A phenylalanine lay exposed on a helix near the end of our target's chain, offering a binder a broad, greasy ring to lean on. The target was the divalent-cation tolerance protein CutA from a Bacteroidales bacterium, and its partner was an 86-residue helical minibinder. All the structures and binding outcomes here were computed, and none was measured.

The target sequence was: MILAYIISNSAEEAENIATELIEKKLVFSVNIIPDIKSMRRDGDKIVKLKRTIVLAKTKSLLYKEIEAEVKRVQTTGTAIVFSMPLTQLSQDLFDSIQLNTLKA

The starting binder was: QTLQEVLQRFNESQIRILSLAKHNSGVSREKLKAMASALLKETVTAVRDALTAEGSSPEEIAFQVRMIRSEEEELEEMVEEALAAQ

Here is the predicted structure of the unmutated complex.
């Protein structure tokens, strides 16, 4: 079981990504965190951007399909996708993820 | 090895095994099943060791092992489905 971490350039793009992932049963549930301050290196300078995060609960076996779908849906080519393991979770959350995601 | 490191390796290894089944890799059904079975055995051992080192109860360890077995069963189903699609 994983938390998929998706960083998008806008709340609208993030909502479109989240909607597609849920509709295709690639993820069980998402949380969208808008208006985050993102900072990164750009050469010798620090760039500050407003970003939106999508946090999705799913199984690890769907990660590659999630990555592919984010790349398909993104409008700017700059969306970032990675995942972290869910080290502890309730039985109810575990069962909900398995019930509501593809068995493919 | 921490529980997080163990689960990260488990997740990565599951993805690799499924990729071999989905792509025309020449790896037999029997070998893919043996790889998945070996991954399960290694992961259960590593999970028990990590949780024991953290002072987890036998009940907590049994719960985590049950979840790992359930995820492994799904990997085996997805491998079979990927091979049948070829």
């Amino acid at each position: 079981m994983i938390l998929a971490y998706i960083i998008s350039n806008s709340a609208e793009e993030a909502e479109n990504i989240a909607t597609e992932l849920i509709e295709k049963k690639l993820v069980f549930s998402v949380n969208i965190i808008p208006d985050i301050k993102s900072m990164r290196r750009d050469g010798d300078k620090i760039v500050k951007l407003k970003r939106t995060i999508v946090l999705a609960k799913t199984k690890s076996l769907l990660y590659k399909e999630i990555e592919a779908e984010v790349k398909r849906v993104q409008t700017t080519g700059t969306a970032i996708v990675f995942s972290m393991p869910l080290t502890q979770l309730s039985q109810d959350l575990f069962d909900s993820i398995q019930l509501n995601t593809l068995k493919a | 090895q921490t529980l997080q490191e163990v689960l990260q390796r488990f997740n990565e290894s599951q993805i690799r095994i499924l990729s071999l089944a989905k792509h025309n890799s020449g790896v037999s059904r029997e070998k893919l099943k043996a790889m998945a079975s070996a991954l399960l055995k290694e992961t259960v051992t590593a999970v028990r060791d990590a949780l024991t080192a953290e002072g987890s109860s036998p009940e907590e360890i049994a719960f985590q092992v049950r979840m790992i077995r359930s995820e492994e069963e799904e990997l085996e189903e997805m491998v079979e489905e990927a091979l049948a699609a070829q």

That ring was the target's Phe94. The binder's third helix lay against it, while its first helix ran past the target's Thr87, Pro85, Ser60 and Leu61. Each variant was compared with its parent, the best design up to that point.

We began with E74K, in the binder's third helix. Glu74 formed a salt bridge with the target's Lys59 and a hydrogen bond with its Gln98. The variant underperformed in silico and could not be placed reliably on the target. Reversing the charge probably turned attraction to Lys59 into repulsion.

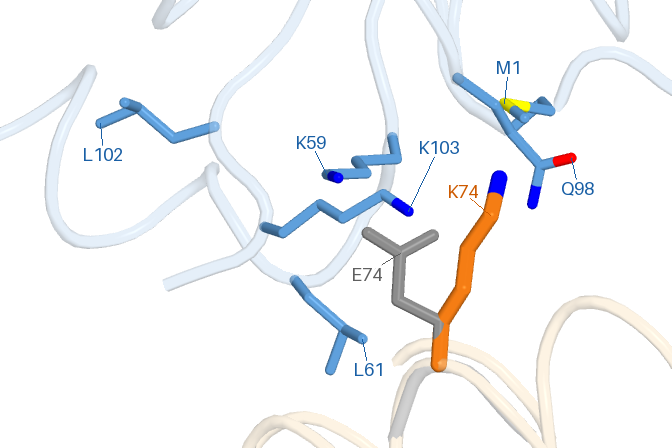
E74K overlaid on the parent's pose near the target's Lys59 and Gln98, with the old side chain gray, the new one orange and target residues blue. These views use one predicted model apiece and draw its polar contacts as dashes; some don't hold up in repeat predictions, and the text doesn't count them.

L18I changed a first-helix leucine that rested against the target's Leu61. It was predicted to weaken binding, and the pose became uncertain. Isoleucine is just as greasy, but it branches next to the backbone, which may have suited this helical position less well.

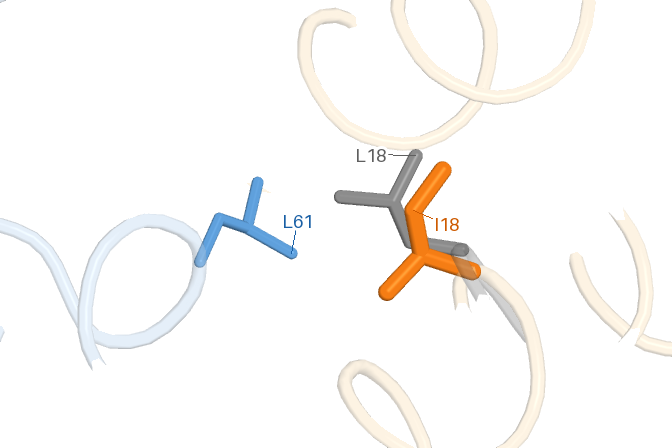
L18I beside the target's Leu61.

With L7E we stayed on the first helix, where Leu7 covered the target's Pro85 and Thr87. This variant was predicted to bind more weakly, with no dependable pose. A carboxylate is costly to strip of water, and that patch probably offered little in return.

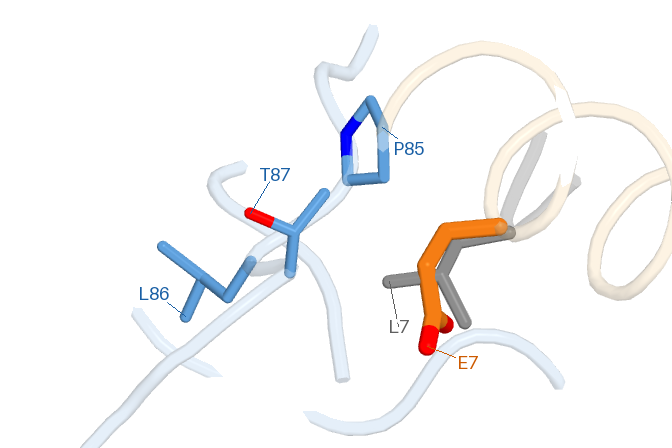
L7E near the target's Pro85, Leu86 and Thr87.

L7W/Q14V/L75I altered the same leucine, along with Gln14, which hydrogen-bonded to the target's Ser60, and Leu75, which touched its Leu61. Together the mutations were predicted to impair binding, and no clear arrangement emerged. Tryptophan may have been too bulky, and valine could not keep the side-chain hydrogen bond, but the effects could not be separated.

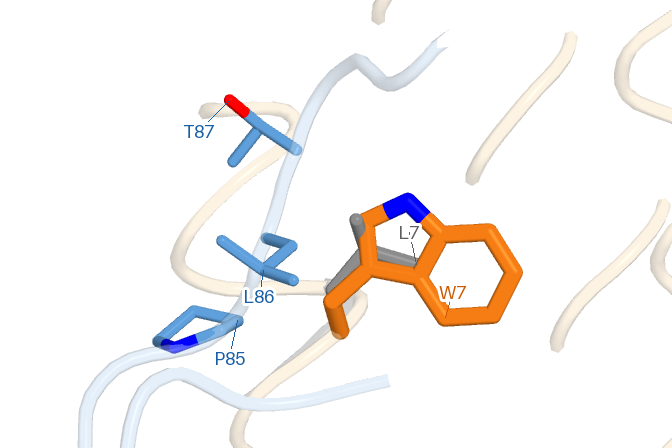
L7W superimposed on the parent's pose at the target's Pro85 and Thr87.

K22Y replaced the first-helix lysine that paired with the target's Glu65. The modelled binding was weaker, and the binder's placement was doubtful. Tyrosine carries no positive charge, so the missing salt bridge was the likely cause.

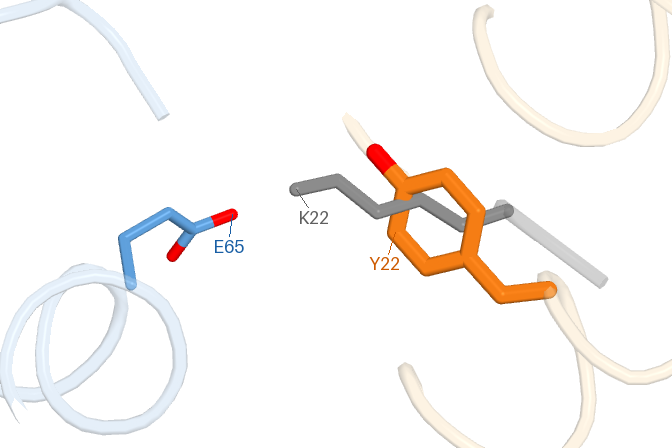
K22Y with the target's Glu65.

In I15V/K22M/Q64S, that lysine changed together with Ile15, which lay against the target's Ser60 and Lys64, and Gln64, which grazed its Thr87. The combination underperformed in silico and gave no trustworthy pose. Methionine could not form the salt bridge either, although shortening the other side chains may also have mattered.

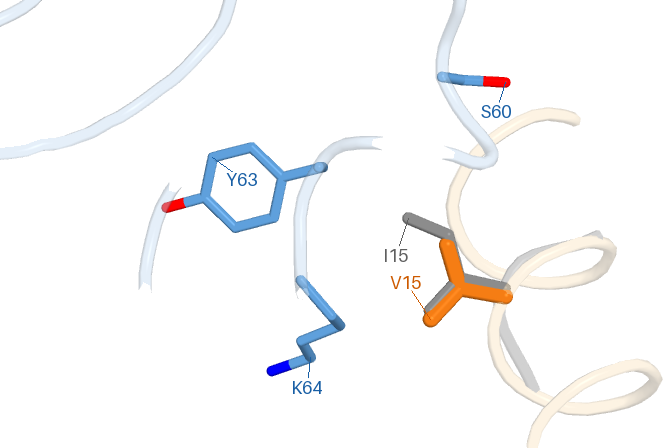
I15V overlaid on the parent's pose near the target's Ser60, Tyr63 and Lys64.

Q4F/L18H/F63Q involved both helices. The binder's Gln4 touched the target's Thr87, Leu18 touched Leu61, and Phe63 touched Gln91. This variant was predicted to bind far more tightly and became the parent. Phe4 spread across Pro85 and Thr87, while His18 only brushed Leu61 and Ala104. Gln63 hydrogen-bonded to Gln91, which the binder's Met67 now reached too. A ring on proline and an amide beside an amide both made chemical sense, but no mutation could be credited alone.

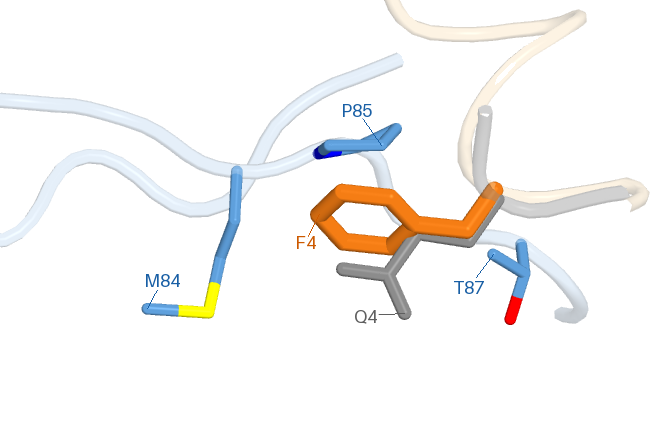
Q4F at the target's Met84, Pro85 and Thr87.

Next came Q14A/M67F/E81R. In this parent, Gln14 bonded to the target's Ser60 and touched Leu61, Met67 lay on Gln91 and Phe94, and Glu81 skimmed Lys103. The set was predicted to weaken binding, so we kept the parent. Phe67 added contact with Leu89, and Arg81 reached Ala104 and bonded to the backbone of Lys103. However, Ala14 could not bond to Ser60, and the binder's Gln63 lost its bond to Gln91. Those losses may have outweighed the gains.

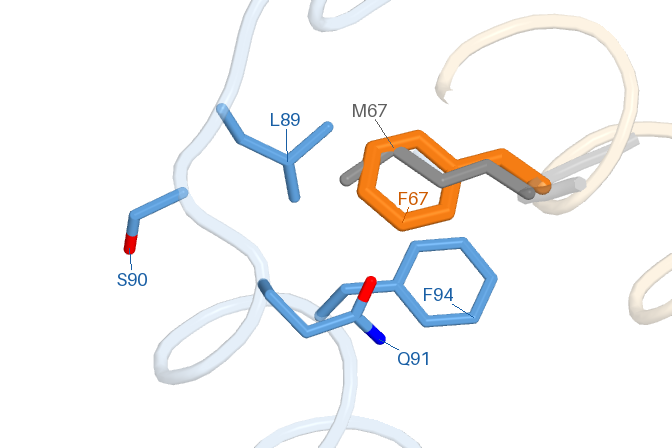
M67F among the target's Leu89, Gln91 and Phe94.

L3F/L51M/E81Y changed a residue in each binder helix. Leu3 sat on the target's Thr87, while Leu51 and Glu81 made glancing contact with Gln88 and Lys103, respectively. The variant underperformed its parent in silico. Phe3 stayed on Thr87, Met51 made no lasting contact, and Tyr81 met Ala104. Elsewhere, the binder's Gln64 lost a hydrogen bond to the Thr87 backbone and Leu75 left Leu61, suggesting that the helices had shifted.

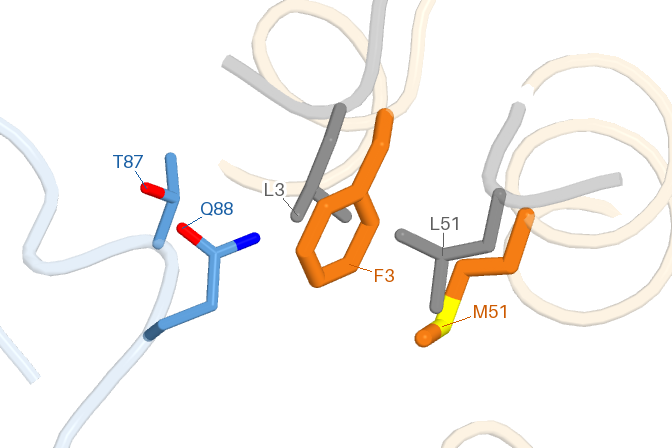
L3F/L51M near the target's Thr87 and Gln88.

S70I/M78A/E81R lay entirely in the third helix. Ser70 touched the target's Phe94 and bonded to Gln98, Met78 contacted Lys59, Leu61, Lys103 and Ala104, and Glu81 was at the edge of Lys103. These mutations were predicted to improve binding, and all were carried forward. Ile70 rested on Phe94 without the hydrogen bond, Ala78 kept only Ala104, and Arg81 lay along Lys103. The binder's His18 settled against Ala104, while Asn11 lost its bond to Ser60. A greasier partner for Phe94 or less bulk at position 78 might have helped, but neither was tested alone.

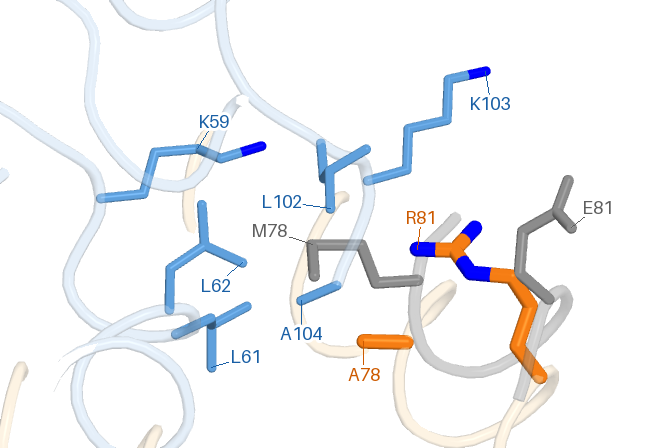
M78A/E81R near the target's Lys59, Leu61, Lys103 and Ala104.

I15F enlarged the first-helix isoleucine lying against the target's Ser60 and Lys64. It was predicted to impair binding. The ring kept Ser60 but exchanged Lys64 for Tyr63, perhaps because it fitted poorly into the space isoleucine had filled.

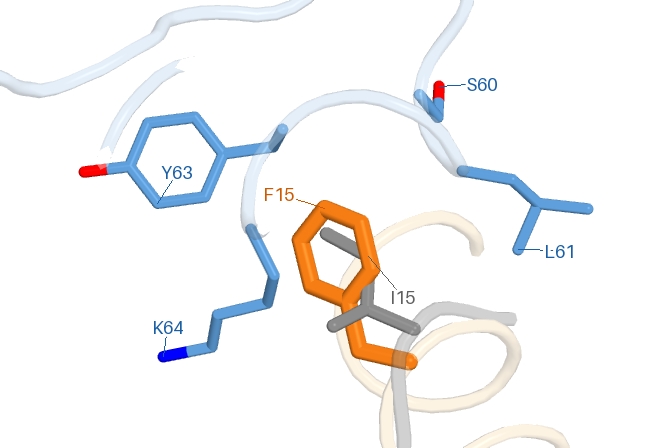
I15F beside the target's Ser60, Tyr63 and Lys64.

N11D/Q14A/E80D changed Asn11, which touched the target's Ser60, Gln14, which hydrogen-bonded to it, and Glu80, which had no regular target partner. Predicted binding was essentially unchanged, and the parent stayed. Ala14 merely grazed Leu61 and Asp80 remained out of contact, but Asp11 now bonded to Ser60. One hydrogen bond may have substituted for the other.

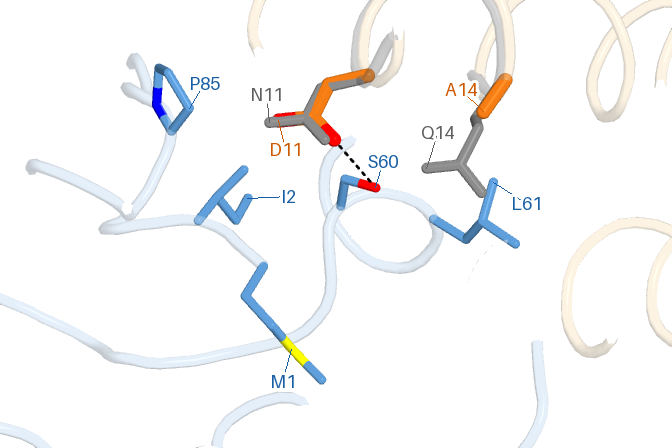
N11D/Q14A around the target's Ser60 and Leu61.

We then came to M67F on its own, replacing the methionine against the target's Gln91 and Phe94. This variant outperformed the parent in silico and took its place. Phe67 kept those contacts and extended to Leu89, probably covering the hydrophobic patch more fully. The earlier setback with this mutation therefore seemed to reflect its companion mutations or the different parent.

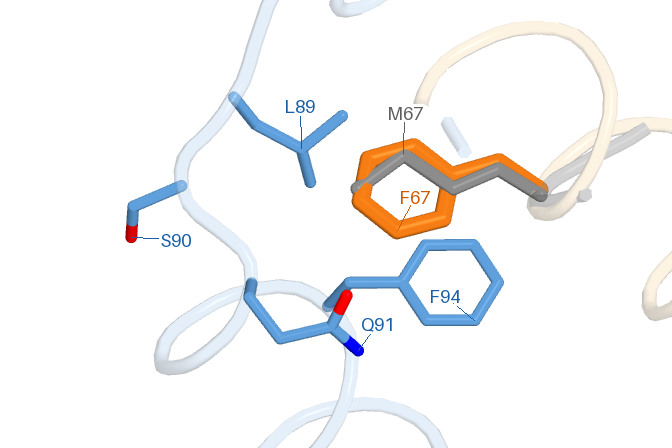
M67F with the target's Leu89, Ser90, Gln91 and Phe94.

E71I/E74D/A78L ran along the third helix. Glu71 bonded to the backbone of the target's Met1 and touched Phe94, Glu74 held Lys59 and Gln98, and Ala78 met Ala104. The variant was predicted to bind much more weakly, and no convincing pose remained. Isoleucine could not supply the hydrogen bond, aspartate may have been too short, and leucine may have crowded its neighbours. Any of these could have contributed.

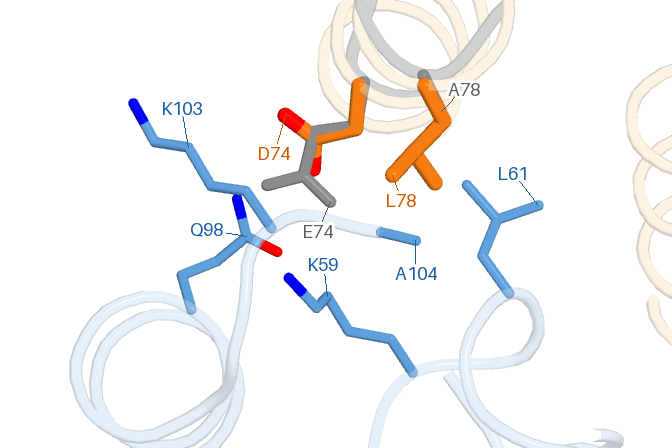
E74D/A78L overlaid on the parent's pose near the target's Lys59, Gln98 and Ala104.

R16N changed a first-helix arginine that had no persistent contact with the target. It was predicted to weaken binding greatly, leaving the pose unresolved. The interface contacts did not explain this. Asparagine is a poor helix former, so the binder's own fold may have suffered.

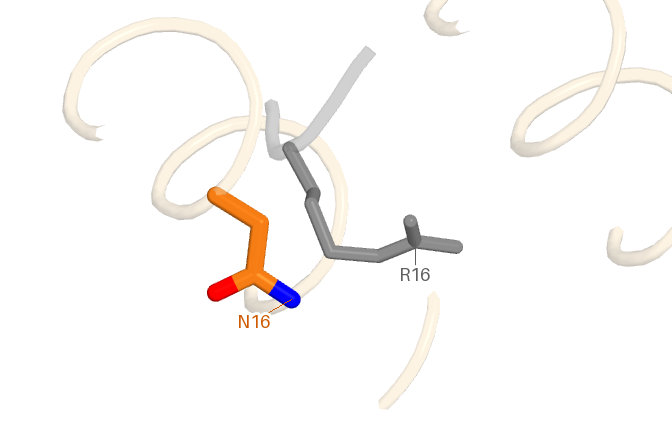
R16N, with no target residue close enough to be drawn.

In N11V/Q63Y/F67L, the original Asn11 touched the target's Ser60, Gln63 by now only brushed Leu89 and Gln91, and Phe67 covered Leu89, Gln91 and Phe94. The variant underperformed by a wide margin in silico. Val11 added Ile2 and Tyr63 bonded to the backbones of Leu89 and Gln91, but Leu67 retained only Phe94. On the binder's first helix, Leu7 left Pro85, and Gln14 and Ile15 both lost Ser60. The new contacts apparently came at the expense of the wider fit.

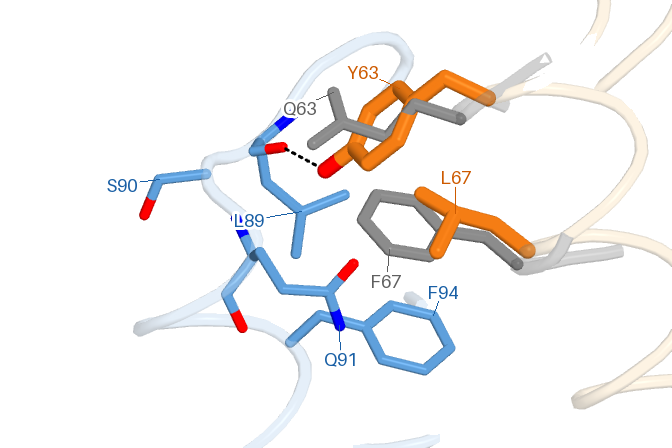
Q63Y/F67L near the target's Leu89, Gln91 and Phe94.

S19E lengthened a first-helix serine with no steady partner on the target. Predicted binding stayed about level, and the mutation was not kept. Glu19 touched the target's Lys64 without forming a salt bridge, and such a peripheral contact probably added little.

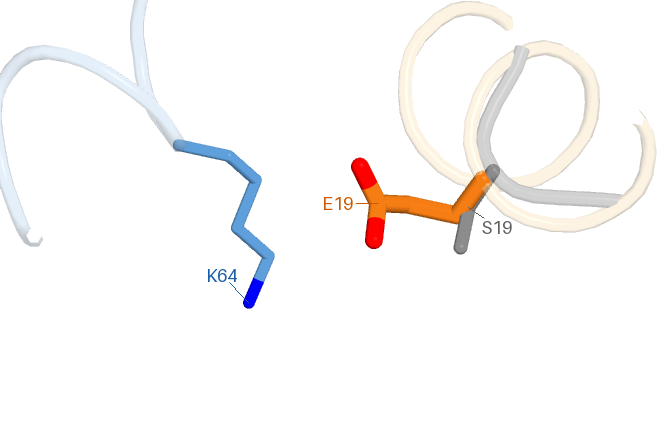
S19E next to the target's Lys64.

L3H returned to the start of the binder, where Leu3 now lay against the target's Thr87 and Gln88. This mutation was predicted to impair binding. His3 kept only Thr87, and the binder's Gln64 lost its bond to that residue's backbone. The bond had also vanished in the variant containing Phe3, suggesting that a ring fitted here less well than leucine.

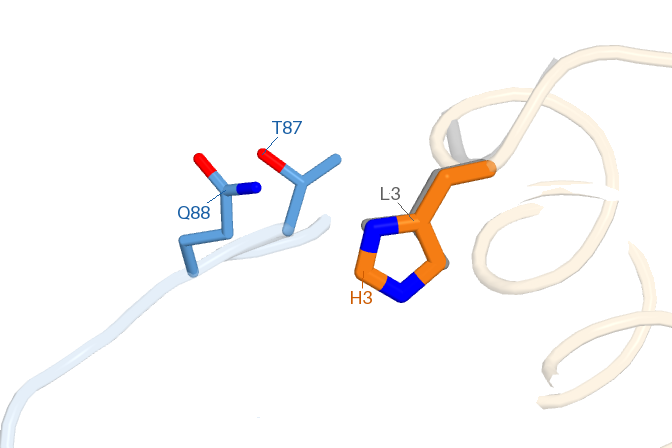
L3H at the target's Thr87 and Gln88.

Q63L/I70R/A78L changed Gln63, loosely touching the target's Leu89 and Gln91, Ile70, resting on Phe94, and Ala78, against Ala104. The modelled binding was far weaker. Leu63 scarcely met Gln91, while Arg70 kept Phe94 and gained a salt bridge to Asp95 and a hydrogen bond to Gln98. Leu78 contacted Leu61 and Ala104, but the binder's His18 lost both, and Leu3 lost Gln88. Leucine may have displaced the histidine, although A78L was never isolated.

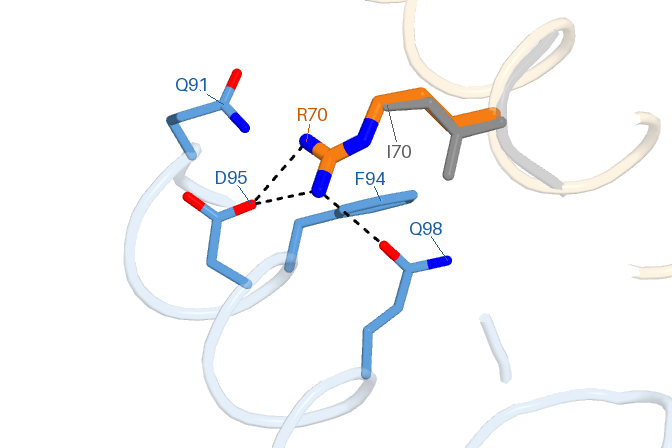
I70R among the target's Gln91, Phe94, Asp95 and Gln98.

The best design overall was thus the variant made with M67F alone. It carried Q4F/L18H/F63Q/M67F/S70I/M78A/E81R relative to the start, and was predicted to bind far more tightly, with a confidently modelled interface.

Its sequence was: QTLFEVLQRFNESQIRIHSLAKHNSGVSREKLKAMASALLKETVTAVRDALTAEGSSPEEIAQQVRFIRIEEEELEEAVERALAAQ

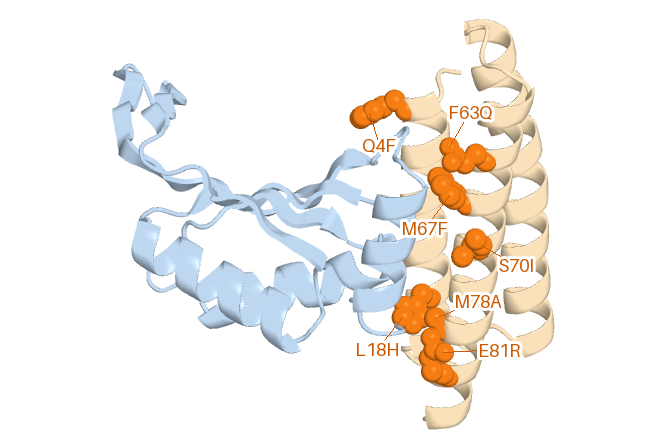
The whole final complex, with the target pale blue, the binder pale orange and side chains that differ from the start as orange spheres.

So what did this target want? The predictions favored hydrophobic cover in two places. The binder's Phe67 and Ile70 served the patch around the target's Phe94, with the clearest evidence for the ring at 67. Its Leu3, Phe4 and Leu7 covered the loop from Pro85 to Gln88. In between, the predictions favored keeping isoleucine at binder position 15, with His18 and Leu75 against the target's Leu61 and a small residue at 78.

They also favored matched polar partners: the binder's Glu74 for Lys59 and Gln98, Lys22 for Glu65, Glu71 and Gln64 for the target's backbone, and a hydrogen-bonding residue at 11 or 14 for Ser60. In the binder, they argued against reversing or removing the paired charges, or placing an acid at 7, a ring at 3 or 15, isoleucine at 18, or asparagine at 16. New contacts were a poor bargain in these predictions when established ones were lost along the way.